How does a protein grip a pair of helical stretches where greasy side chains lie right beside charged ones? This site on a bacterial DUF2059 domain-containing protein offers leucines and aromatic rings to bury, but a binder must also accommodate the acids and bases around them. Our binder is a 112-residue nanobody. Every structure and binding verdict here comes from computation, with nothing measured.

Target: MMKKLYIALFLLTSLSGYAQEKTYHEEVLRYFQVNGTADQYSNATKGLFDLLKNQYASKNVPDAVWNELKTETPKQVDRILNMLVSAYRGSYNQEDIQNMLAFYETGAGRQMLTDKTALDYEQQKEVTVFYNTPTGQKILTVEPDIAQNIGEISEIWSRDLYRMMVDKLAEKGYTM

Starting nanobody: EVQLVESGGGLVQAGGSLRLSCVASGIIFGINFMAWYRQPPGNERDWVATILGEMLLYADSVKGRFTVSRDNAKNTLYLQMNSLEPEDTATYYCWDIANRIWGQGTLVTVSS

This is the structural model for those sequences.
């Protein structure tokens, strides 16, 4: 009897082992898609090109050159998002990320990201319930540190990206 | 919802100074990618200055006279404007690059 029970338990754990689980890294990257982080960095690259176009306005840089430089954008957004995973790993474990994903995929969670002053009564209850969970309480205590880390990483990334674009423009014969 | 509110505009004599503020609300990740623009009366909106992470970048017309700074704890972007000239007369707007949101603007009038 006990040998059959252990075999059954082993088989059940083996079958659950075939289920694919996302890695911490992949789940944080998905969270960045859901919470608007990825879009913010994509918009930051657009802002960078607007800035560069202003600075090079008198240099008659052809549109084809700008379009060629913009092909770097997806790679550079992927790069910063991967760097941000480290900031999250220091504060949030995998269970936290899964709980945060589940919340921000709800209507209340999305409303918090959009306009928290416009929550209706049921949404306010859902938000209160979430923030009373261990994950929710952790967000309240670590958010300032996370924001600072993201800011520091973003500063380095934006400086490096700007210098890269200036260097690429110089290689094509355009200098400020 | 991210909202931006500028303040600190007003009437000032040439050679004077003003400090503009832009308070952001609803921001989740801080104010890391921000810009100042201005729209002179009857004219197009002109770029003034940008914070792009650590980078502080200025239009040639304001370089050396204007300084951008931020206070992340208060979600506030600043524009310190010194040695003001009548040509600086405009409505000043802050722009959140990452969220693509404009503020309502604050009017600066520089008299001779």

Numbering runs sequentially along each chain, without an antibody scheme. Initially, the nanobody's CDR1 loop sets F29 and F33 against the target, CDR2 reaches target L48, L51, S158, R159 and Y162, and CDR3 meets target Q40 and N43. All mutations are in the nanobody, and each candidate is compared with the working design, the best so far.

Q: How does M55I alter the predicted interaction?

A: It diminishes it. M55, in CDR2, rests against target R159 and Y162, and with isoleucine no reliable binding arrangement emerges. A flexible, unbranched chain may fit this surface better.

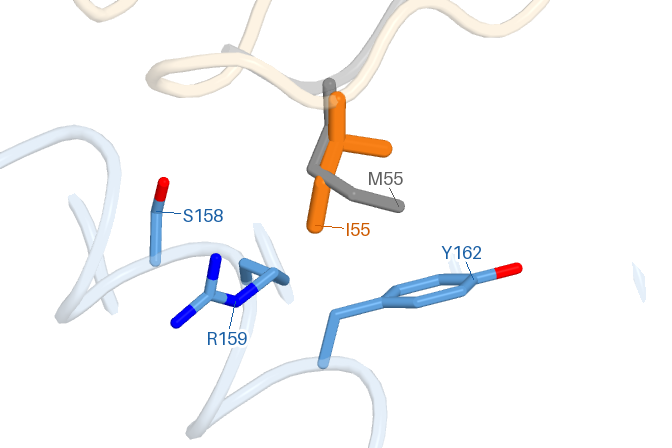
M55I beside target S158, R159 and Y162, with the old side chain gray, the new one orange and target residues blue. Here and below, any dashes link polar atoms that lie close in one sampled model; the text goes by what most predictions agree on, which may be fewer bonds.

Q: For predicted binding, is G53D+E54D an upgrade or a downgrade?

A: A downgrade. In CDR2, G53 grazes target E155 and S158, while E54 forms a salt bridge with target R159. The candidate cannot be placed confidently. An acid at 53 might repel E155, though neither mutation is tested alone.

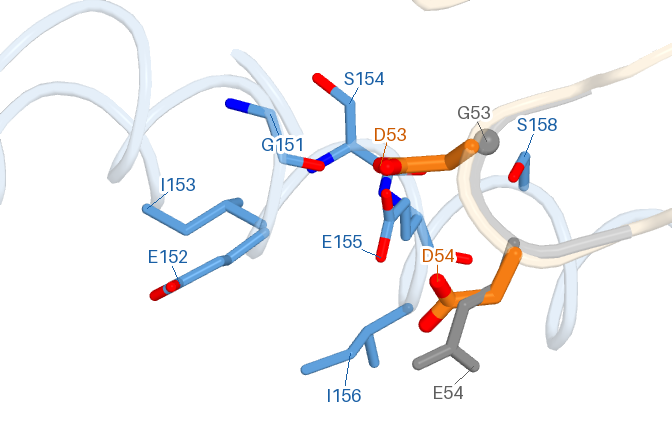
G53D+E54D laid onto the earlier pose, near target S154, E155 and S158.

Q: Does L52I impair modelled binding?

A: No, it improves it greatly. In CDR2, L52 contacts target L48 and S158, whereas I52 lies against S158, R159 and Y162. Branching nearer the backbone may suit that helix. Framework Y37 also gains a hydrogen bond to target N54. L52I enters the working design.

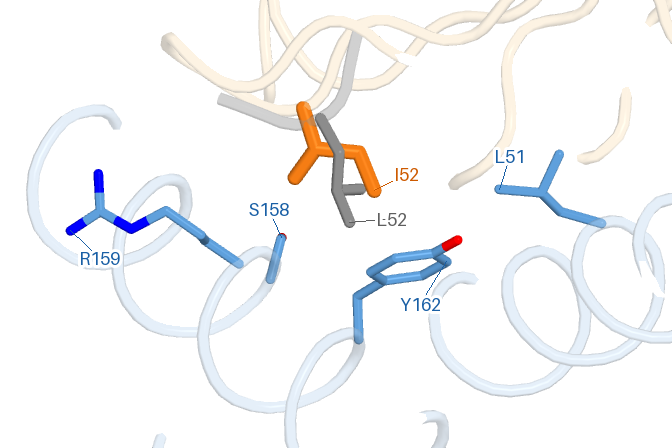
L52I with the old binder laid onto the new pose, by target S158, R159 and Y162.

Q: Is complex formation predicted to be favored or disfavored by G53S?

A: Strongly disfavored. Glycine only brushes target E155, and serine merely skims E155, S158 and R159. The pose shifts, taking binder F29 off target A44 and W157, which may account for the cost.

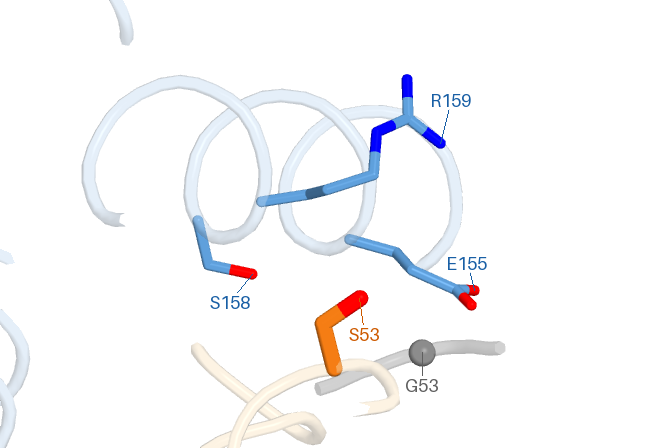
G53S near target E155, S158 and R159.

Q: What is the expected binding consequence of G53S+E54D?

A: Improvement. Both old residues only graze target E155 in the working design. Now S53 hydrogen-bonds to E155 and leans on target R159, while D54 makes a salt bridge with R159. Since serine alone does badly, the shorter acid apparently lets it settle into place. Both mutations are carried forward.

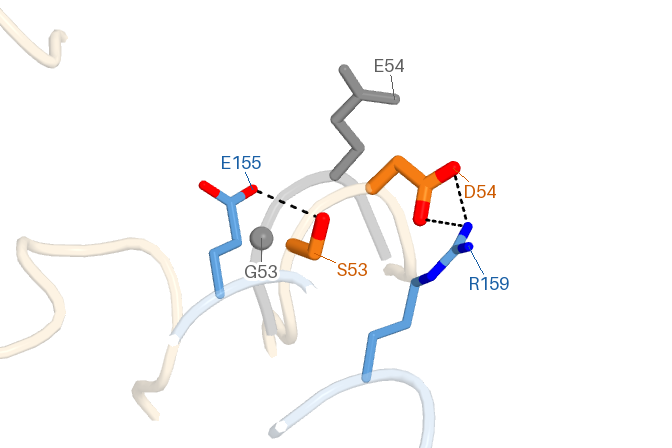
G53S+E54D with target E155 and R159.

Q: What does I52F do to the computed interaction?

A: It weakens it. Isoleucine contacts target S158, R159 and Y162, but phenylalanine meets A44, L48 and S158 in a shifted pose. Binder F29 loses target Y41 and A44. The larger ring seems to find room at its neighbors' expense.

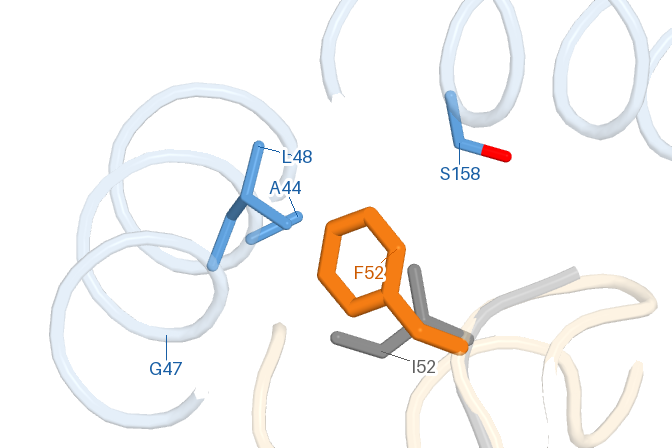
I52F with the old binder laid onto the new pose, by target A44, L48 and S158.

Q: Is S53N+A98M a step up or down for predicted binding?

A: A long step down. S53 hydrogen-bonds to target E155, and A98, in CDR3, sits backbone to backbone with target A44. The candidate has no dependable pose. Both spots may be short of room, but either mutation could be responsible.

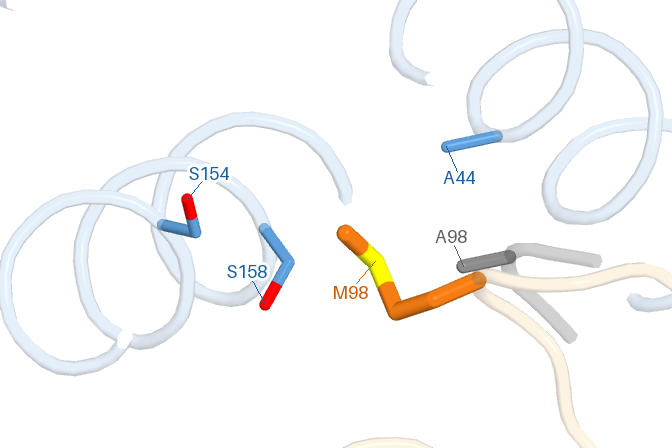
A98M laid onto the earlier pose, near target A44, S154 and S158.

Q: Is F29S+S53D expected to impair binding?

A: Yes, severely. F29 nestles against target Y41, A44 and S154, and serine has little surface to replace its ring. S53D puts an acid where a hydroxyl bonds to target E155. Either could explain why no convincing complex appears.

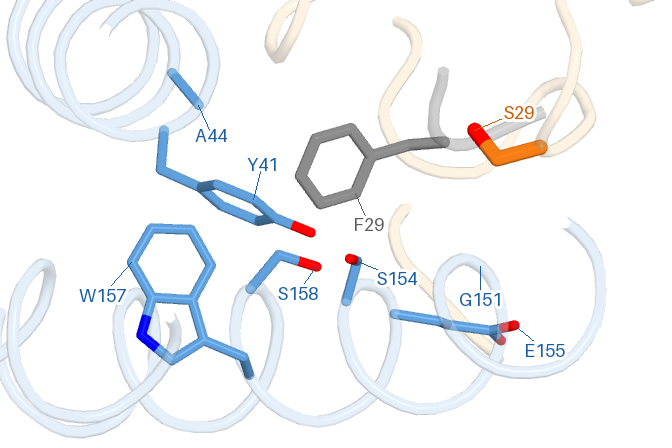
F29S laid onto the earlier pose, among target Y41, A44, S154 and W157.

Q: Does I97G favor or disfavor the modelled complex?

A: It heavily disfavors it. I97, in CDR3, covers target G47, whereas glycine makes only glancing contact with target N43, A44 and G47. A glycine leaves a hollow on a helix, and the binder probably needs a side chain to fill it.

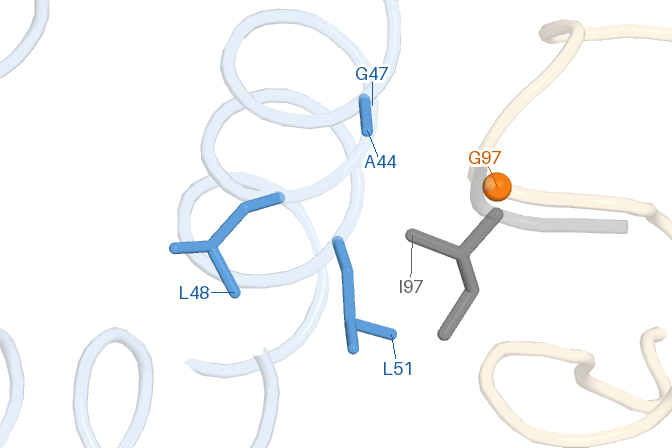
I97G opposite target A44, G47, L48 and L51.

Q: Briefly, what is the predicted effect of M55W+R100S on binding?

A: Steep decline. M55 lies along target R159, Y162 and R163. In CDR3, R100 hydrogen-bonds to target N43 and pairs with the charge of target D50. Tryptophan may be too bulky and serine too short, but without a trustworthy pose these remain guesses.

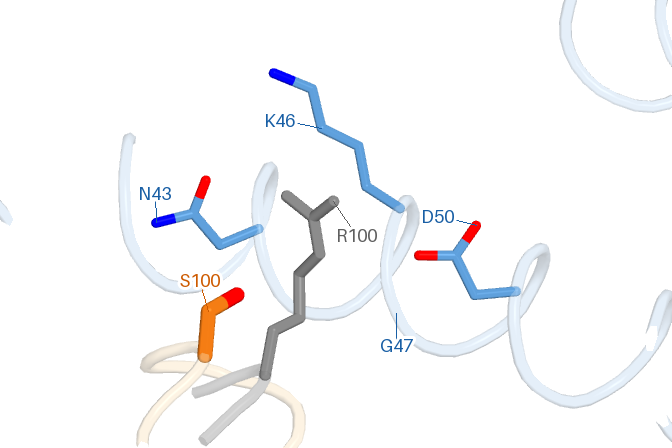
R100S beside target N43, K46, G47 and D50.

Q: How does I52P+S53K change the modelled interaction?

A: It is greatly diminished. The mutations replace I52, which contacts target S158, R159 and Y162, and S53, which bonds to target E155. Lysine might seem a natural partner for that acid, yet no credible pose results. Proline could distort the loop, or lysine could crowd it.

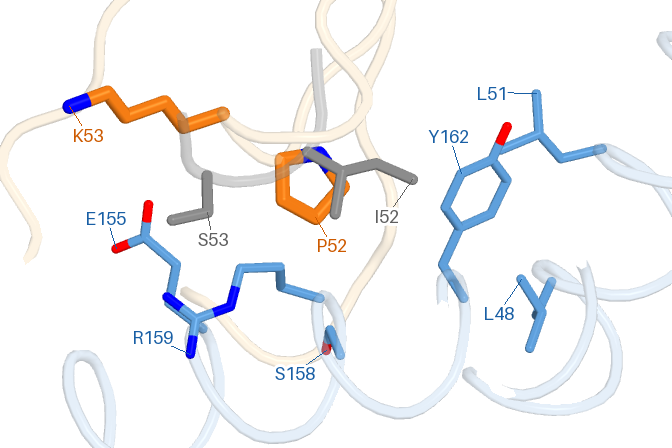
I52P+S53K near target E155, S158, R159 and Y162.

Q: Is I52V+D54E an upgrade or a downgrade for computed binding?

A: A major downgrade. Valine trims the side chain touching target R159 and Y162, while glutamate lengthens the acid paired with R159. The binder's placement becomes uncertain, suggesting that exact reach matters even when chemistry is conserved.

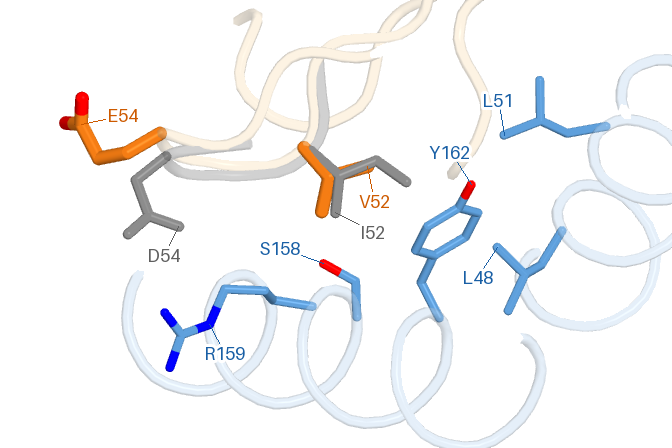
I52V+D54E laid onto the earlier pose, by target S158, R159 and Y162.

Q: Does I28P+N99S harm predicted binding?

A: No, it improves it. In CDR1, P28 touches target Q40 as isoleucine does, and in CDR3, S99 keeps the backbone hydrogen bond to target N43. Binder T50 even loses a hydrogen bond to target Q55, so the contacts do not explain the gain. Both mutations join the working design.

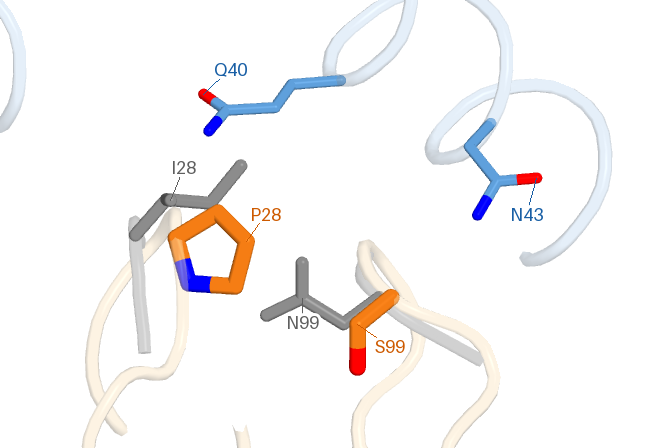
I28P+N99S with target Q40 and N43.

Q: Do the predictions favor or disfavor complex formation with I52V+S53Y?

A: They strongly disfavor it. Position 52 trades target R159 and Y162 for L48. Y53 rests on target S154 and E155 without serine's hydrogen bond. Together these changes probably loosen CDR2's hold on that helix.

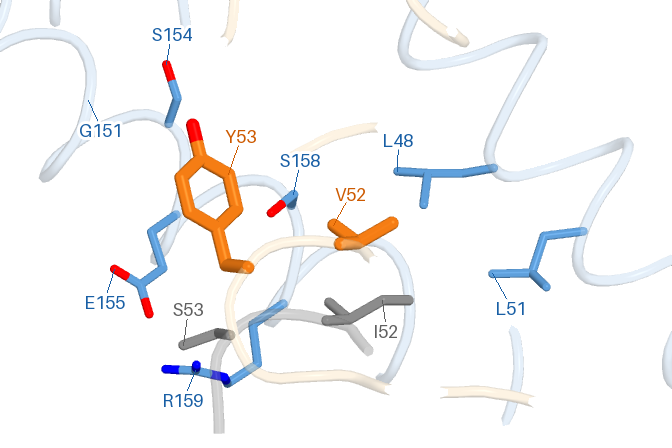
I52V+S53Y among target L48, S154, E155 and R159.

Q: In short, what does F33I+T50K mean for expected binding?

A: Sharp decline. F33 contacts target L48 and S158, and T50, in CDR2, contacts target L51. No pose is well supported afterward. Removing a ring and bringing a charge up to these leucines could both be costly.

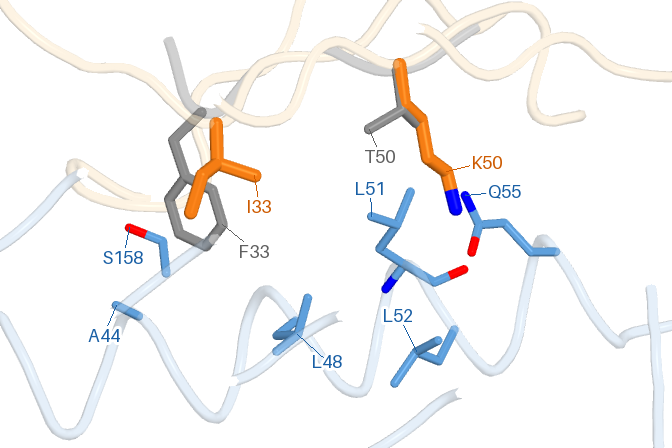
F33I+T50K laid onto the earlier pose, near target L48, L51 and S158.

Q: How is the computed interaction altered by S53F+A98L?

A: It is much weaker. Phenylalanine cannot make serine's hydrogen bond to target E155, and leucine adds bulk where A98 hugs target A44. Crowding is plausible, though there is no reliable structure to confirm it.

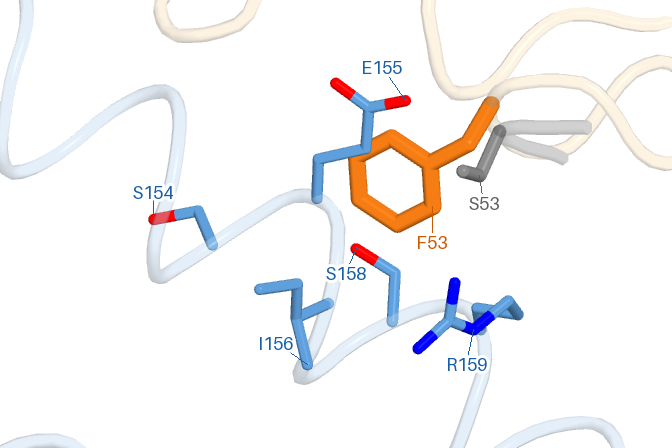
S53F laid onto the earlier pose, beside target S154, E155 and R159.

Q: Does F33H upgrade or downgrade predicted binding?

A: It downgrades it substantially. F33 sits against target L48 and S158, and histidine leaves the binding arrangement unresolved. A smaller, more polar ring is probably a poor partner for the leucine.

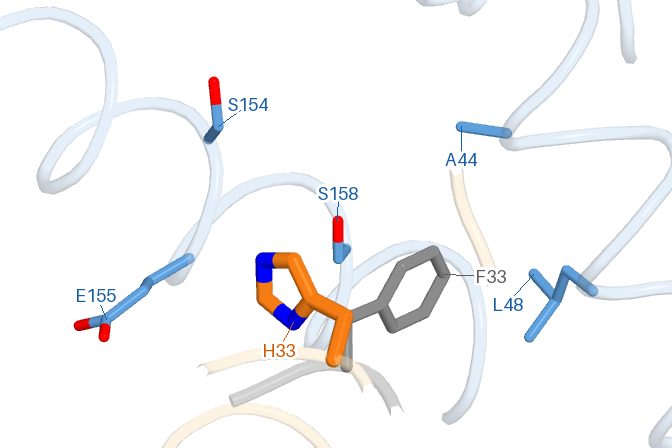
F33H near target A44, L48 and S158.

Q: Does F29L+R100Y impair modelled binding?

A: Yes. F29 reaches target Y41, A44, S154 and W157, while leucine keeps only Y41. Y100 hydrogen-bonds to the backbone of target K46 and G47 and removes a positive charge near K46, but gives up arginine's links to target N43 and D50. Either loss may matter.

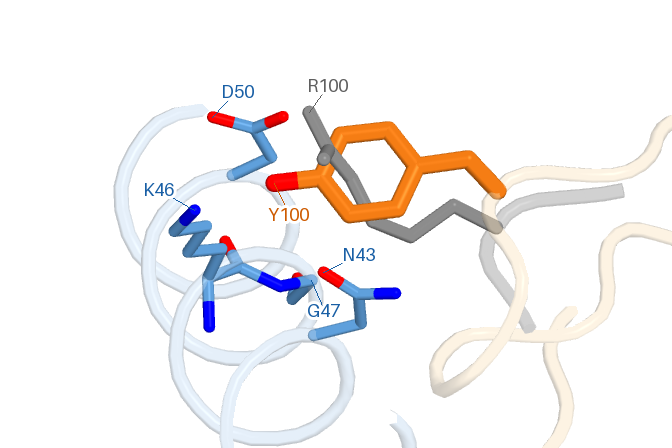
R100Y beside target N43, K46, G47 and D50.

The best design overall is I28P+L52I+G53S+E54D+N99S, predicted to bind far better than the starting nanobody.

Final sequence: EVQLVESGGGLVQAGGSLRLSCVASGIPFGINFMAWYRQPPGNERDWVATIISDMLLYADSVKGRFTVSRDNAKNTLYLQMNSLEPEDTATYYCWDIASRIWGQGTLVTVSS

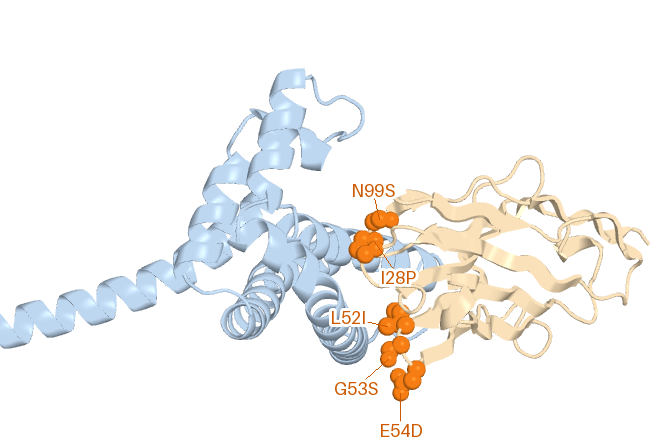
The final complex, with the target pale blue, the binder pale orange and side chains that differ from the start as orange spheres.

What does this target want? In CDR2, the predictions favor isoleucine at 52 and methionine at 55 against target R159 and Y162. They favor serine at 53 together with aspartate at 54, matching target E155 and R159. In CDR1, they prefer phenylalanine at 33 on target L48, and probably at 29 near target Y41 and W157. In CDR3, they favor isoleucine at 97 over target G47 and, on evidence from paired mutations, a small residue at 98 and arginine at 100 reaching target D50. Binder P28 and S99 help when introduced together.

The predictions argue against stripping hydrophobic surface from binder positions 33 and 97, resizing 52, or adding serine at 53 without its shorter acidic neighbor. Bulk at 53 or 98 and charge at 50 or 53 also look risky, although those changes appear only in combination.